# Side-chain replacements in a minibinder against Mini-ribonuclease 3

The target is Mini-ribonuclease 3 from Eubacteriales.

Target sequence: MSNEILSAQEIQKMSALALAHIGDAVFELLVRTELCRNGLSVNGNLHKQTVAKVCAPAQAAFLERIFPHLNEQEEAVYRRGRNAHVHAIPQNATRAQYGKATGLEALFGMLYLSGQKERIAQLYAMGREEETNAV

Starting binder sequence: DEEEFARAIAEMLRFLRRRFRKLAREIAREAKGGGGEDRERAERMLQLIRRLYRRMLEEFIEEVGRDRRRRQ

Predicted structure:
């Protein structure tokens, strides 16, 4: 049984941007762990490889690959993050890409706080499989 | 190798510290216009996030360390 960090009620009260801040760190953790497992190290330019996978365009593409697999609750949290904030976007991303990236981060933030680590691993694996299942 | 592992840990820690400082500034900025309740809520949120980042670092160390032991 998952050991949640916050109750569903507490998570629902959090702003989408707060969830996204947590998800930003969760996604970085996943990417850095993957790169280290593949034999990449600090000497293998871990920072640059991490940035390439966590930038808004990369996260937007990641979200697009996993979107069909989201359940209703996950999609709702994603949409909260996607629709949050109308402030300036990063220069290297379109407004749509930034929204998708923020939504993805809110989703992963929610999943982490609710203790759904296996679901996080499933969705991460799906988003990674672009090379094997592109149609 | 142990030096490669230690460097990866140091980089993850540096990332988490940088993100926490950025987030703390953003939360402090947002709480500035609110009353005592908003400041208290912001403080509780920062304490939670600090604990989460520590847990994430521990998880990183465990996952990467476990994988290294499997390969040896």
């Amino acid at each position: 049984m998952s050991n949640e960090i916050l109750s569903a009620q507490e998570i629902q009260k959090m702003s989408a941007l707060a969830l996204a801040h947590i998800g930003d760190a969760v996604f970085e953790l996943l990417v850095r762990t993957e790169l280290c497992r593949n034999g990449l190290s600090v000497n293998g330019n871990l920072h640059k490889q991490t940035v390439a996978k966590v930038c808004a365009p990369a996260q937007a593409a990641f979200l697009e690959r996993i979107f069909p697999h989201l359940n209703e609750q996950e999609e709702a949290v994603y949409r909260r993050g996607r629709n949050a904030h109308v402030h300036a976007i990063p220069q290297n991303a379109t407004r749509a890409q930034y929204g998708k990236a923020t939504g993805l981060e809110a989703l992963f933030g929610m999943l982490y706080l609710s203790g759904q680590k296996e679901r996080i691993a499933q969705l991460y694996a799906m988003g990674r499989e672009e090379e094997t299942n592109a149609v | 190798d142990e030096e490669e592992f230690a460097r990866a840990i140091a980089e993850m820690l540096r990332f988490l510290r940088r993100r926490f400082r950025k987030l703390a500034r953003e939360i402090a900025r947002e709480a500035k216009g609110g009353g005592g309740e908003d400041r208290e809520r912001a403080e509780r949120m920062l304490q939670l996030i600090r604990r989460l980042y520590r847990r994430m670092l521990e998880e990183f160390i465990e996952e990467v360390g476990r994988d290294r032991r499997r390969r040896q």

All structures and effects on binding described here are computed estimates, and none has been measured.

## The helix 2 face and its helix 1 neighbours

The first mutant changes binder arginine 7 to threonine, glutamate 26 to glutamine, leucine 52 to tryptophan and valine 64 to phenylalanine. Predicted binding is much weaker than for the starting design, which remains the incumbent. Position 26 loses its hydrogen bond to target His21, while Trp52 reaches target Leu6 and binder Leu48 loses that contact. The bulky indole may crowd its neighbour, though no replacement is isolated.

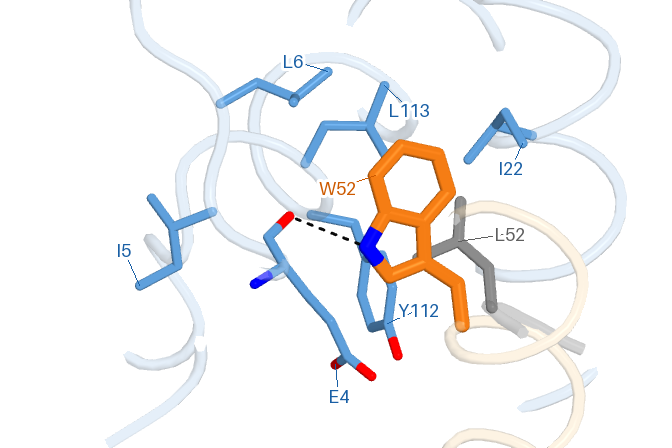
Leucine 52 to tryptophan near target Leu6, Ile22 and Tyr112, with the old side chain gray, the new one orange and target residues blue. Each close-up shows one of several predicted models, with close polar atoms joined by dashes; some don't hold up in repeat predictions, and the text doesn't count them.

Changing aspartate 67 to alanine is predicted to be helpful, and this mutant becomes the incumbent. Position 67 gives up packing against target Arg37, but binder Phe5 and Glu63 now meet target Leu40 and Thr33, respectively. Alanine's preference for helices may contribute.

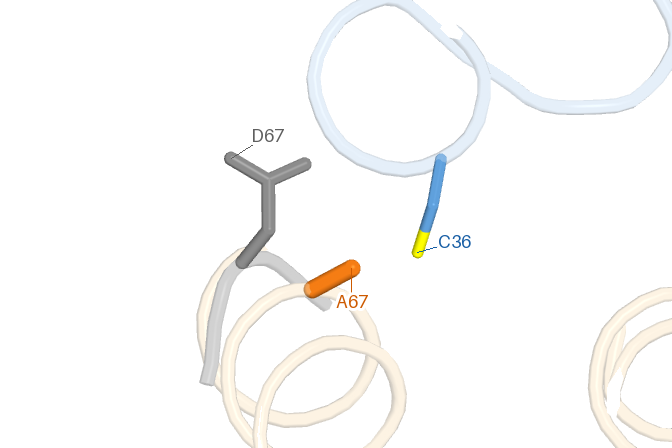
Aspartate 67 to alanine near target Cys36, with the old binder laid onto the new pose.

With methionine 12 changed to glutamine, the design is a much poorer predicted binder. Packing against target Leu29 gives way to a hydrogen bond with target Arg32, apparently a poor substitute for hydrophobic contact.

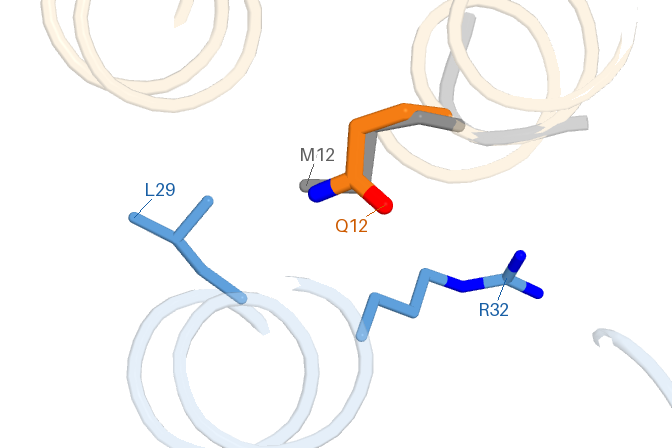
Methionine 12 to glutamine beside target Leu29 and Arg32.

The next mutant combines phenylalanine 15 to alanine, methionine 56 to alanine, phenylalanine 60 to leucine and glutamate 63 to serine. Predicted binding is far weaker. The smaller side chains surrender much of the packing along target Ala25, Leu29 and Thr33, the salt bridge to target Arg37 disappears, and the binder shifts.

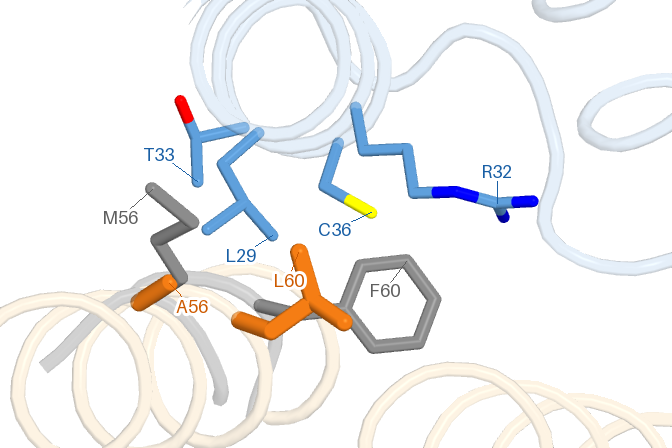
Phenylalanine 60 to leucine and methionine 56 to alanine near target Leu29 and Cys36, with the old binder superposed on the new pose.

Together, glutamate 11 to aspartate, methionine 12 to glutamine, tyrosine 53 to arginine and methionine 56 to alanine are predicted to be very harmful. The pose shifts, position 11 loses its salt bridge to target Arg32, and positions 15, 53 and 56 leave target Ala25. Loss of nonpolar surface is a plausible cause.

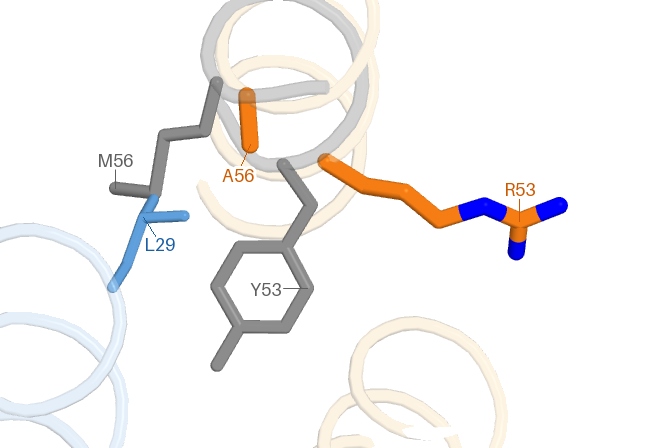
Methionine 56 to alanine and tyrosine 53 to arginine with target Leu29, the old binder overlaid on the new pose.

On its own, phenylalanine 60 to leucine makes predicted binding much weaker. The ring spans target Leu29, Arg32 and Thr33, whereas leucine holds no lasting contact, and binder Met12 and Tyr53 also lose packing. Hydrophobicity without the ring's reach seems insufficient.

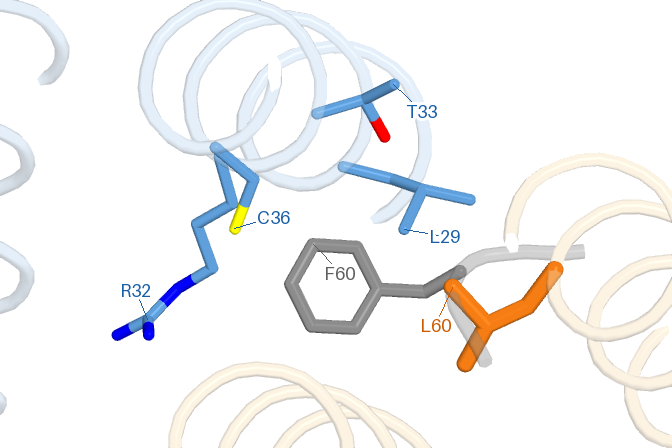
Phenylalanine 60 to leucine beside target Leu29, Arg32, Thr33 and Cys36.

## Along helix 1

Changing glutamate 26 to alanine and glutamate 37 to serine is predicted to be harmless but no improvement, so the incumbent stays. Position 37 makes no persistent contact in either form, and the lost hydrogen bond from Glu26 to target His21 appears dispensable.

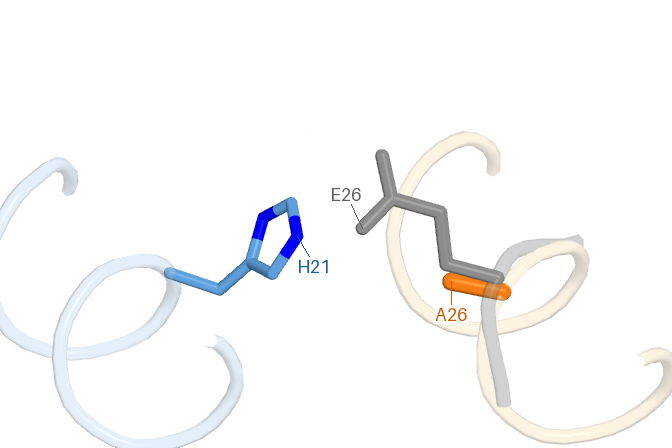
Glutamate 26 to alanine beside target His21.

Another mutant carries phenylalanine 5 to leucine, phenylalanine 15 to alanine, lysine 22 to arginine and glutamate 26 to alanine. Predicted binding is about the same, and none is retained. Both rings' contacts shrink or vanish, but Arg22 forms a salt bridge with target Asp24 and binder Met12 spreads onto target Glu28 and Arg32, perhaps compensating.

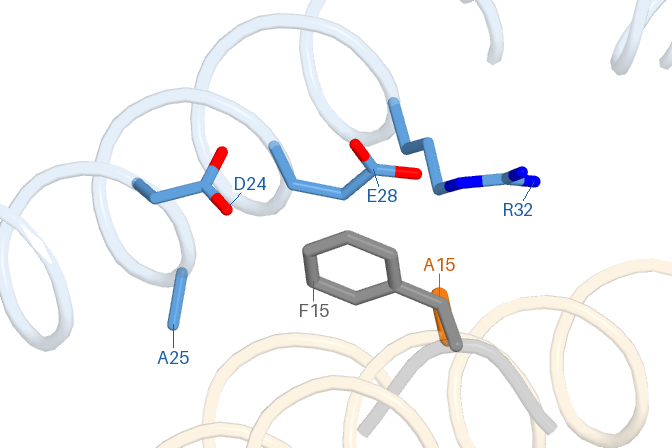
Phenylalanine 15 to alanine near target Asp24, Ala25 and Glu28.

Combining alanine 8 to leucine, glutamate 11 to aspartate, methionine 12 to glutamine and leucine 23 to threonine gives a poorer predicted binder. Gln12 again trades target Leu29 for a hydrogen bond to target Arg32. The penalty is smaller than for Gln12 alone, possibly because Leu8 reaches target Cys36, Ser41 and Val42.

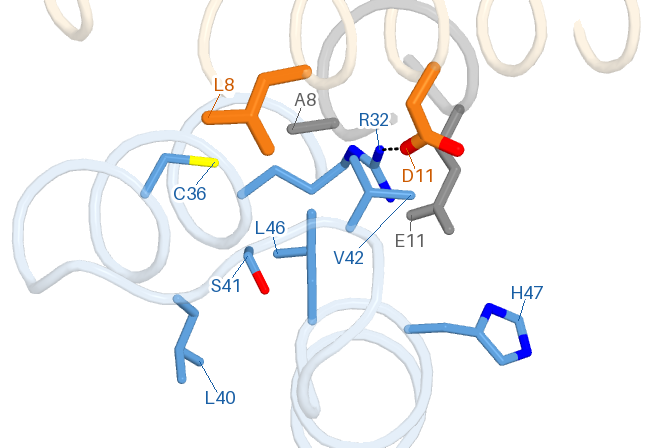
Alanine 8 to leucine and glutamate 11 to aspartate near target Arg32, Cys36, Leu40 and Val42.

When arginine 19 to lysine accompanies phenylalanine 60 to leucine, predicted binding is far weaker. Lys19 preserves the salt bridge to target Asp24, while Leu60 again disengages. The leucine's effect alone could account for this result.

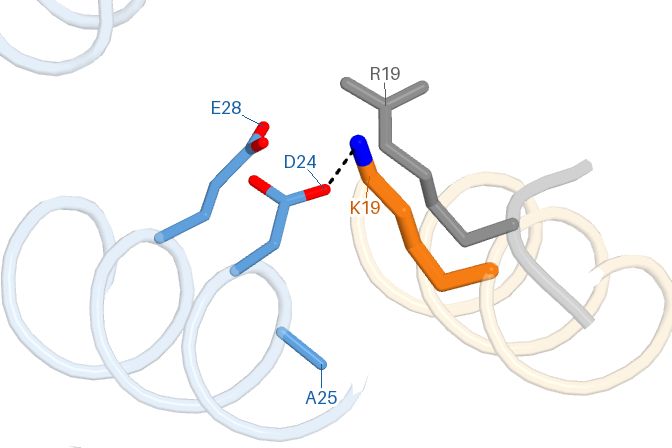
Arginine 19 to lysine near target Asp24, Ala25 and Glu28.

## Around the target helix bearing Leu29

A mutant with glutamate 4 to serine, glutamate 11 to aspartate, methionine 12 to lysine and phenylalanine 60 to histidine is a much poorer predicted binder. All four positions lose most or all of their contacts, and the binder adopts a different pose. Charged lysine and polar histidine probably suit target Leu29 badly.

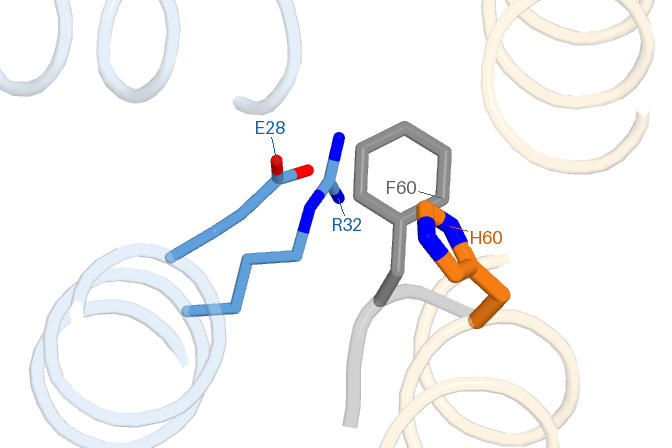
Phenylalanine 60 to histidine with target Glu28 and Arg32, the old binder laid onto the new pose.

Predicted binding after changing glutamate 63 to tyrosine and valine 64 to alanine is weaker. Glu63 lies against target Thr33 and pairs with target Arg37, but uncharged tyrosine only grazes them. Closer contact between Ala64 and target Cys36 apparently does not make up the difference.

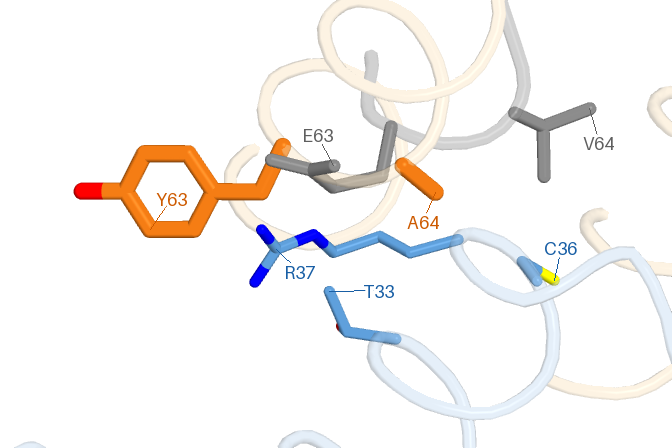
Glutamate 63 to tyrosine and valine 64 to alanine near target Thr33, Cys36 and Arg37.

The single replacement of methionine 56 to threonine is predicted to be very harmful. Methionine stretches across target Ala25, Leu29 and Tyr112. Threonine keeps the Leu29 contact and hydrogen-bonds to Tyr112, but its short, branched side chain probably fills this space poorly.

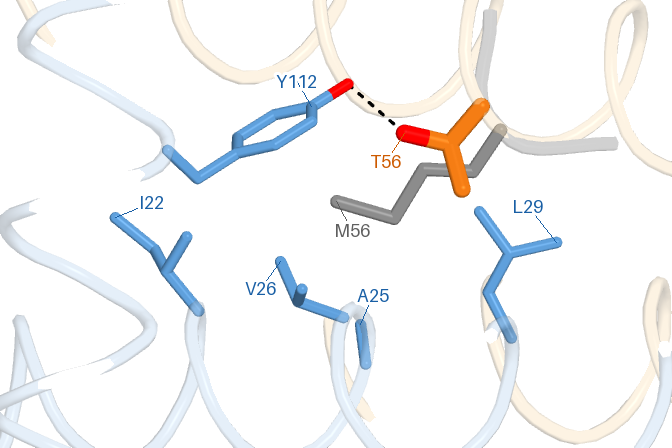
Methionine 56 to threonine among target Ala25, Leu29 and Tyr112.

Pairing methionine 12 to glutamine with phenylalanine 15 to alanine yields a far poorer predicted binder. Gln12 once more abandons target Leu29, and Ala15 only brushes target Glu28. Binder Arg19 gains a salt bridge to that glutamate without rescuing the mutant.

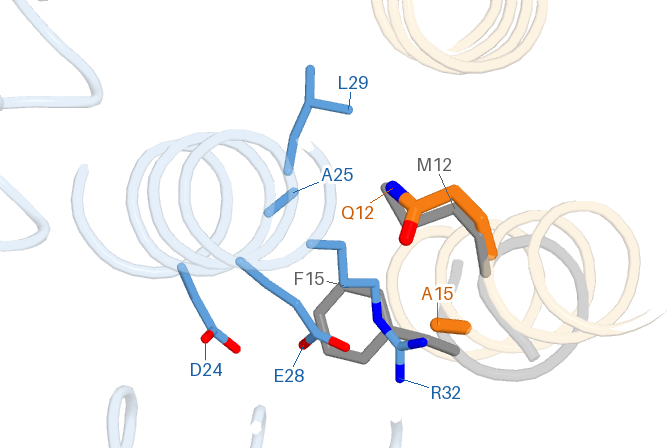
Phenylalanine 15 to alanine and methionine 12 to glutamine near target Glu28, Leu29 and Arg32.

Changing leucine 16 to serine leaves predicted binding much weaker. Leu16 scarcely reaches target Ala25, so its contacts do not explain so large an effect. It may instead support the packing between the binder's helices.

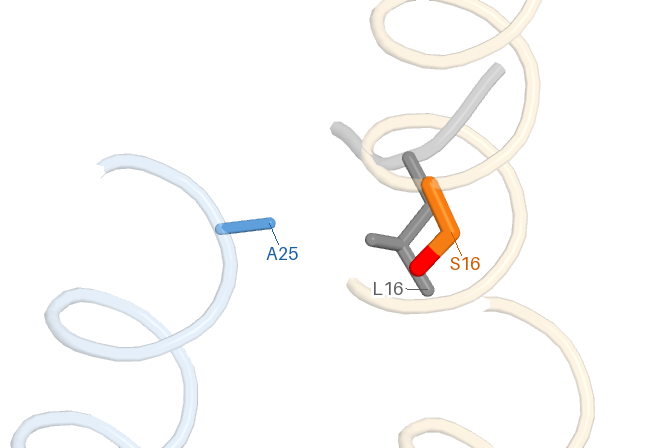
Leucine 16 to serine near target Ala25.

A mutant joining phenylalanine 15 to alanine with arginine 19 to lysine is a better predicted binder and becomes the incumbent. Arg19 pairs only with target Asp24, whereas Lys19 lies across target Ala25 and forms salt bridges to both Asp24 and Glu28. Removing the ring may open this acidic patch to lysine, although neither replacement is tested alone.

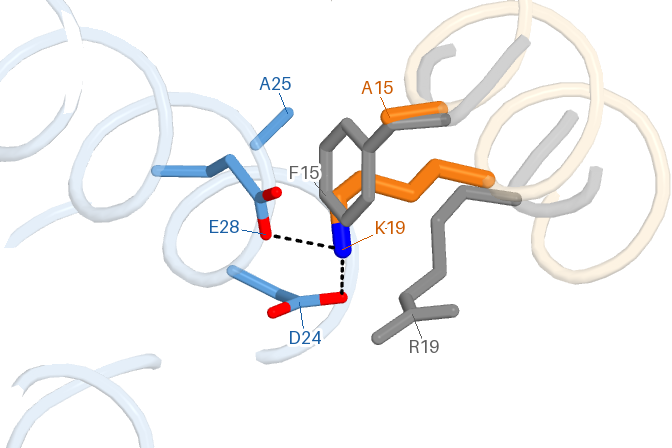
Arginine 19 to lysine and phenylalanine 15 to alanine beside target Asp24, Ala25 and Glu28.

## The flanks and centre of the interface

With glutamate 11 changed to serine and glutamate 26 to alanine, predicted binding is essentially unchanged, and the incumbent stands. Ser11 holds target Arg32 by a hydrogen bond in place of a salt bridge. Ala26 gives up packing against target Leu17 and His21 at little apparent cost.

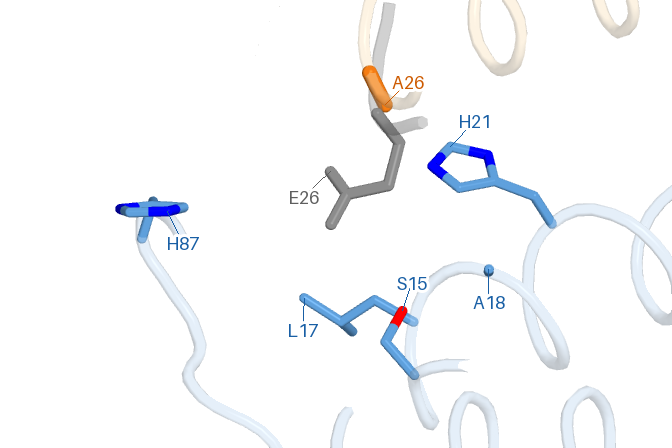
Glutamate 26 to alanine near target Leu17, Ala18 and His21.

Applied to the present incumbent, phenylalanine 60 to leucine is again predicted to be very harmful. Leucine reaches target Leu29 this time but misses Arg32 and Thr33, and binder Met12 loses its own contact with Leu29.

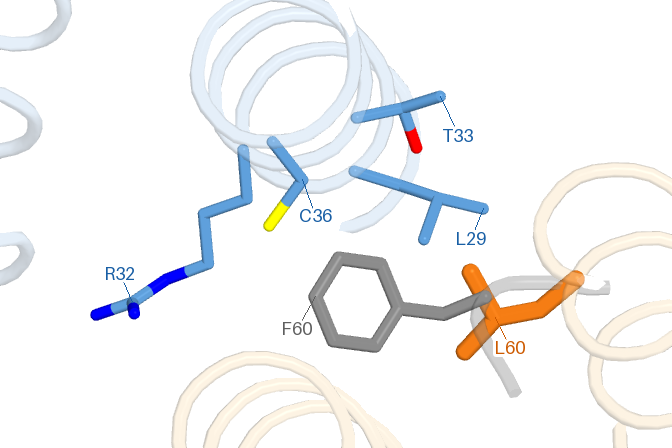
Phenylalanine 60 to leucine near target Leu29, Arg32 and Thr33.

Changing aspartate 1 to glycine, leucine 23 to valine, leucine 48 to phenylalanine and glutamate 63 to serine makes predicted binding stronger, and all four are kept. Phe48 leaves target Ile5 but retains Leu6 and adds target Asn3, Glu4 and Leu113. Val23 keeps only target His21, Ser63 hydrogen-bonds to target Arg37, and Gly1 makes no lasting contact. The broader aromatic packing may explain the gain, but its share cannot be separated from the others.

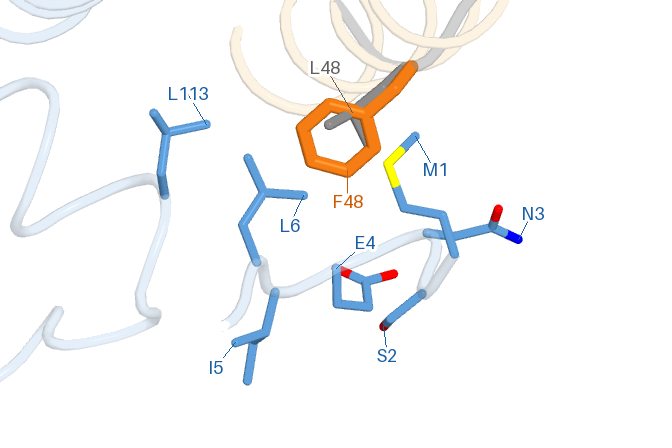
Leucine 48 to phenylalanine among target Asn3, Glu4, Leu6 and Leu113.

## The whole interface

The best design overall is a far better predicted binder than the start. It carries Gly1, Ala15, Lys19, Val23, Phe48, Ser63 and Ala67.

Final binder sequence: GEEEFARAIAEMLRALRRKFRKVAREIAREAKGGGGEDRERAERMLQFIRRLYRRMLEEFIESVGRARRRRQ

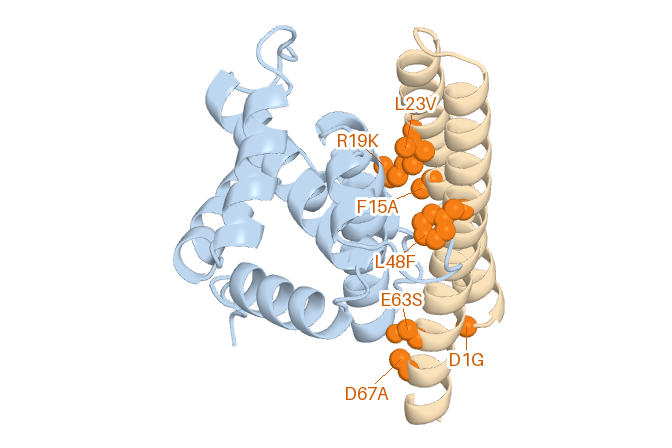
The final complex, with the target pale blue, the binder pale orange and side chains that differ from the start as orange spheres.

The predictions favor a hydrophobic centre around target Leu29, built from long, flexible methionines at binder positions 12 and 56 and a phenylalanine at 60. They also favor keeping Leu16, despite its slight contact. Beside this centre, target Asp24 and Glu28 suit Lys19 paired with a small Ala15. Phenylalanine at 48 fits the target's N-terminal segment, at least in the combination tested, and alanine is preferred to aspartate at 67.

At the polar edge, glutamate or serine at binder positions 11 and 63 can engage target Arg32 and Arg37, respectively, and Glu26 appears optional. The replacements to avoid are smaller or more polar side chains at 12, 16, 56 and 60, and possibly tryptophan at 52. At positions 12 and 56, a new hydrogen bond is not predicted to repay the loss of nonpolar packing.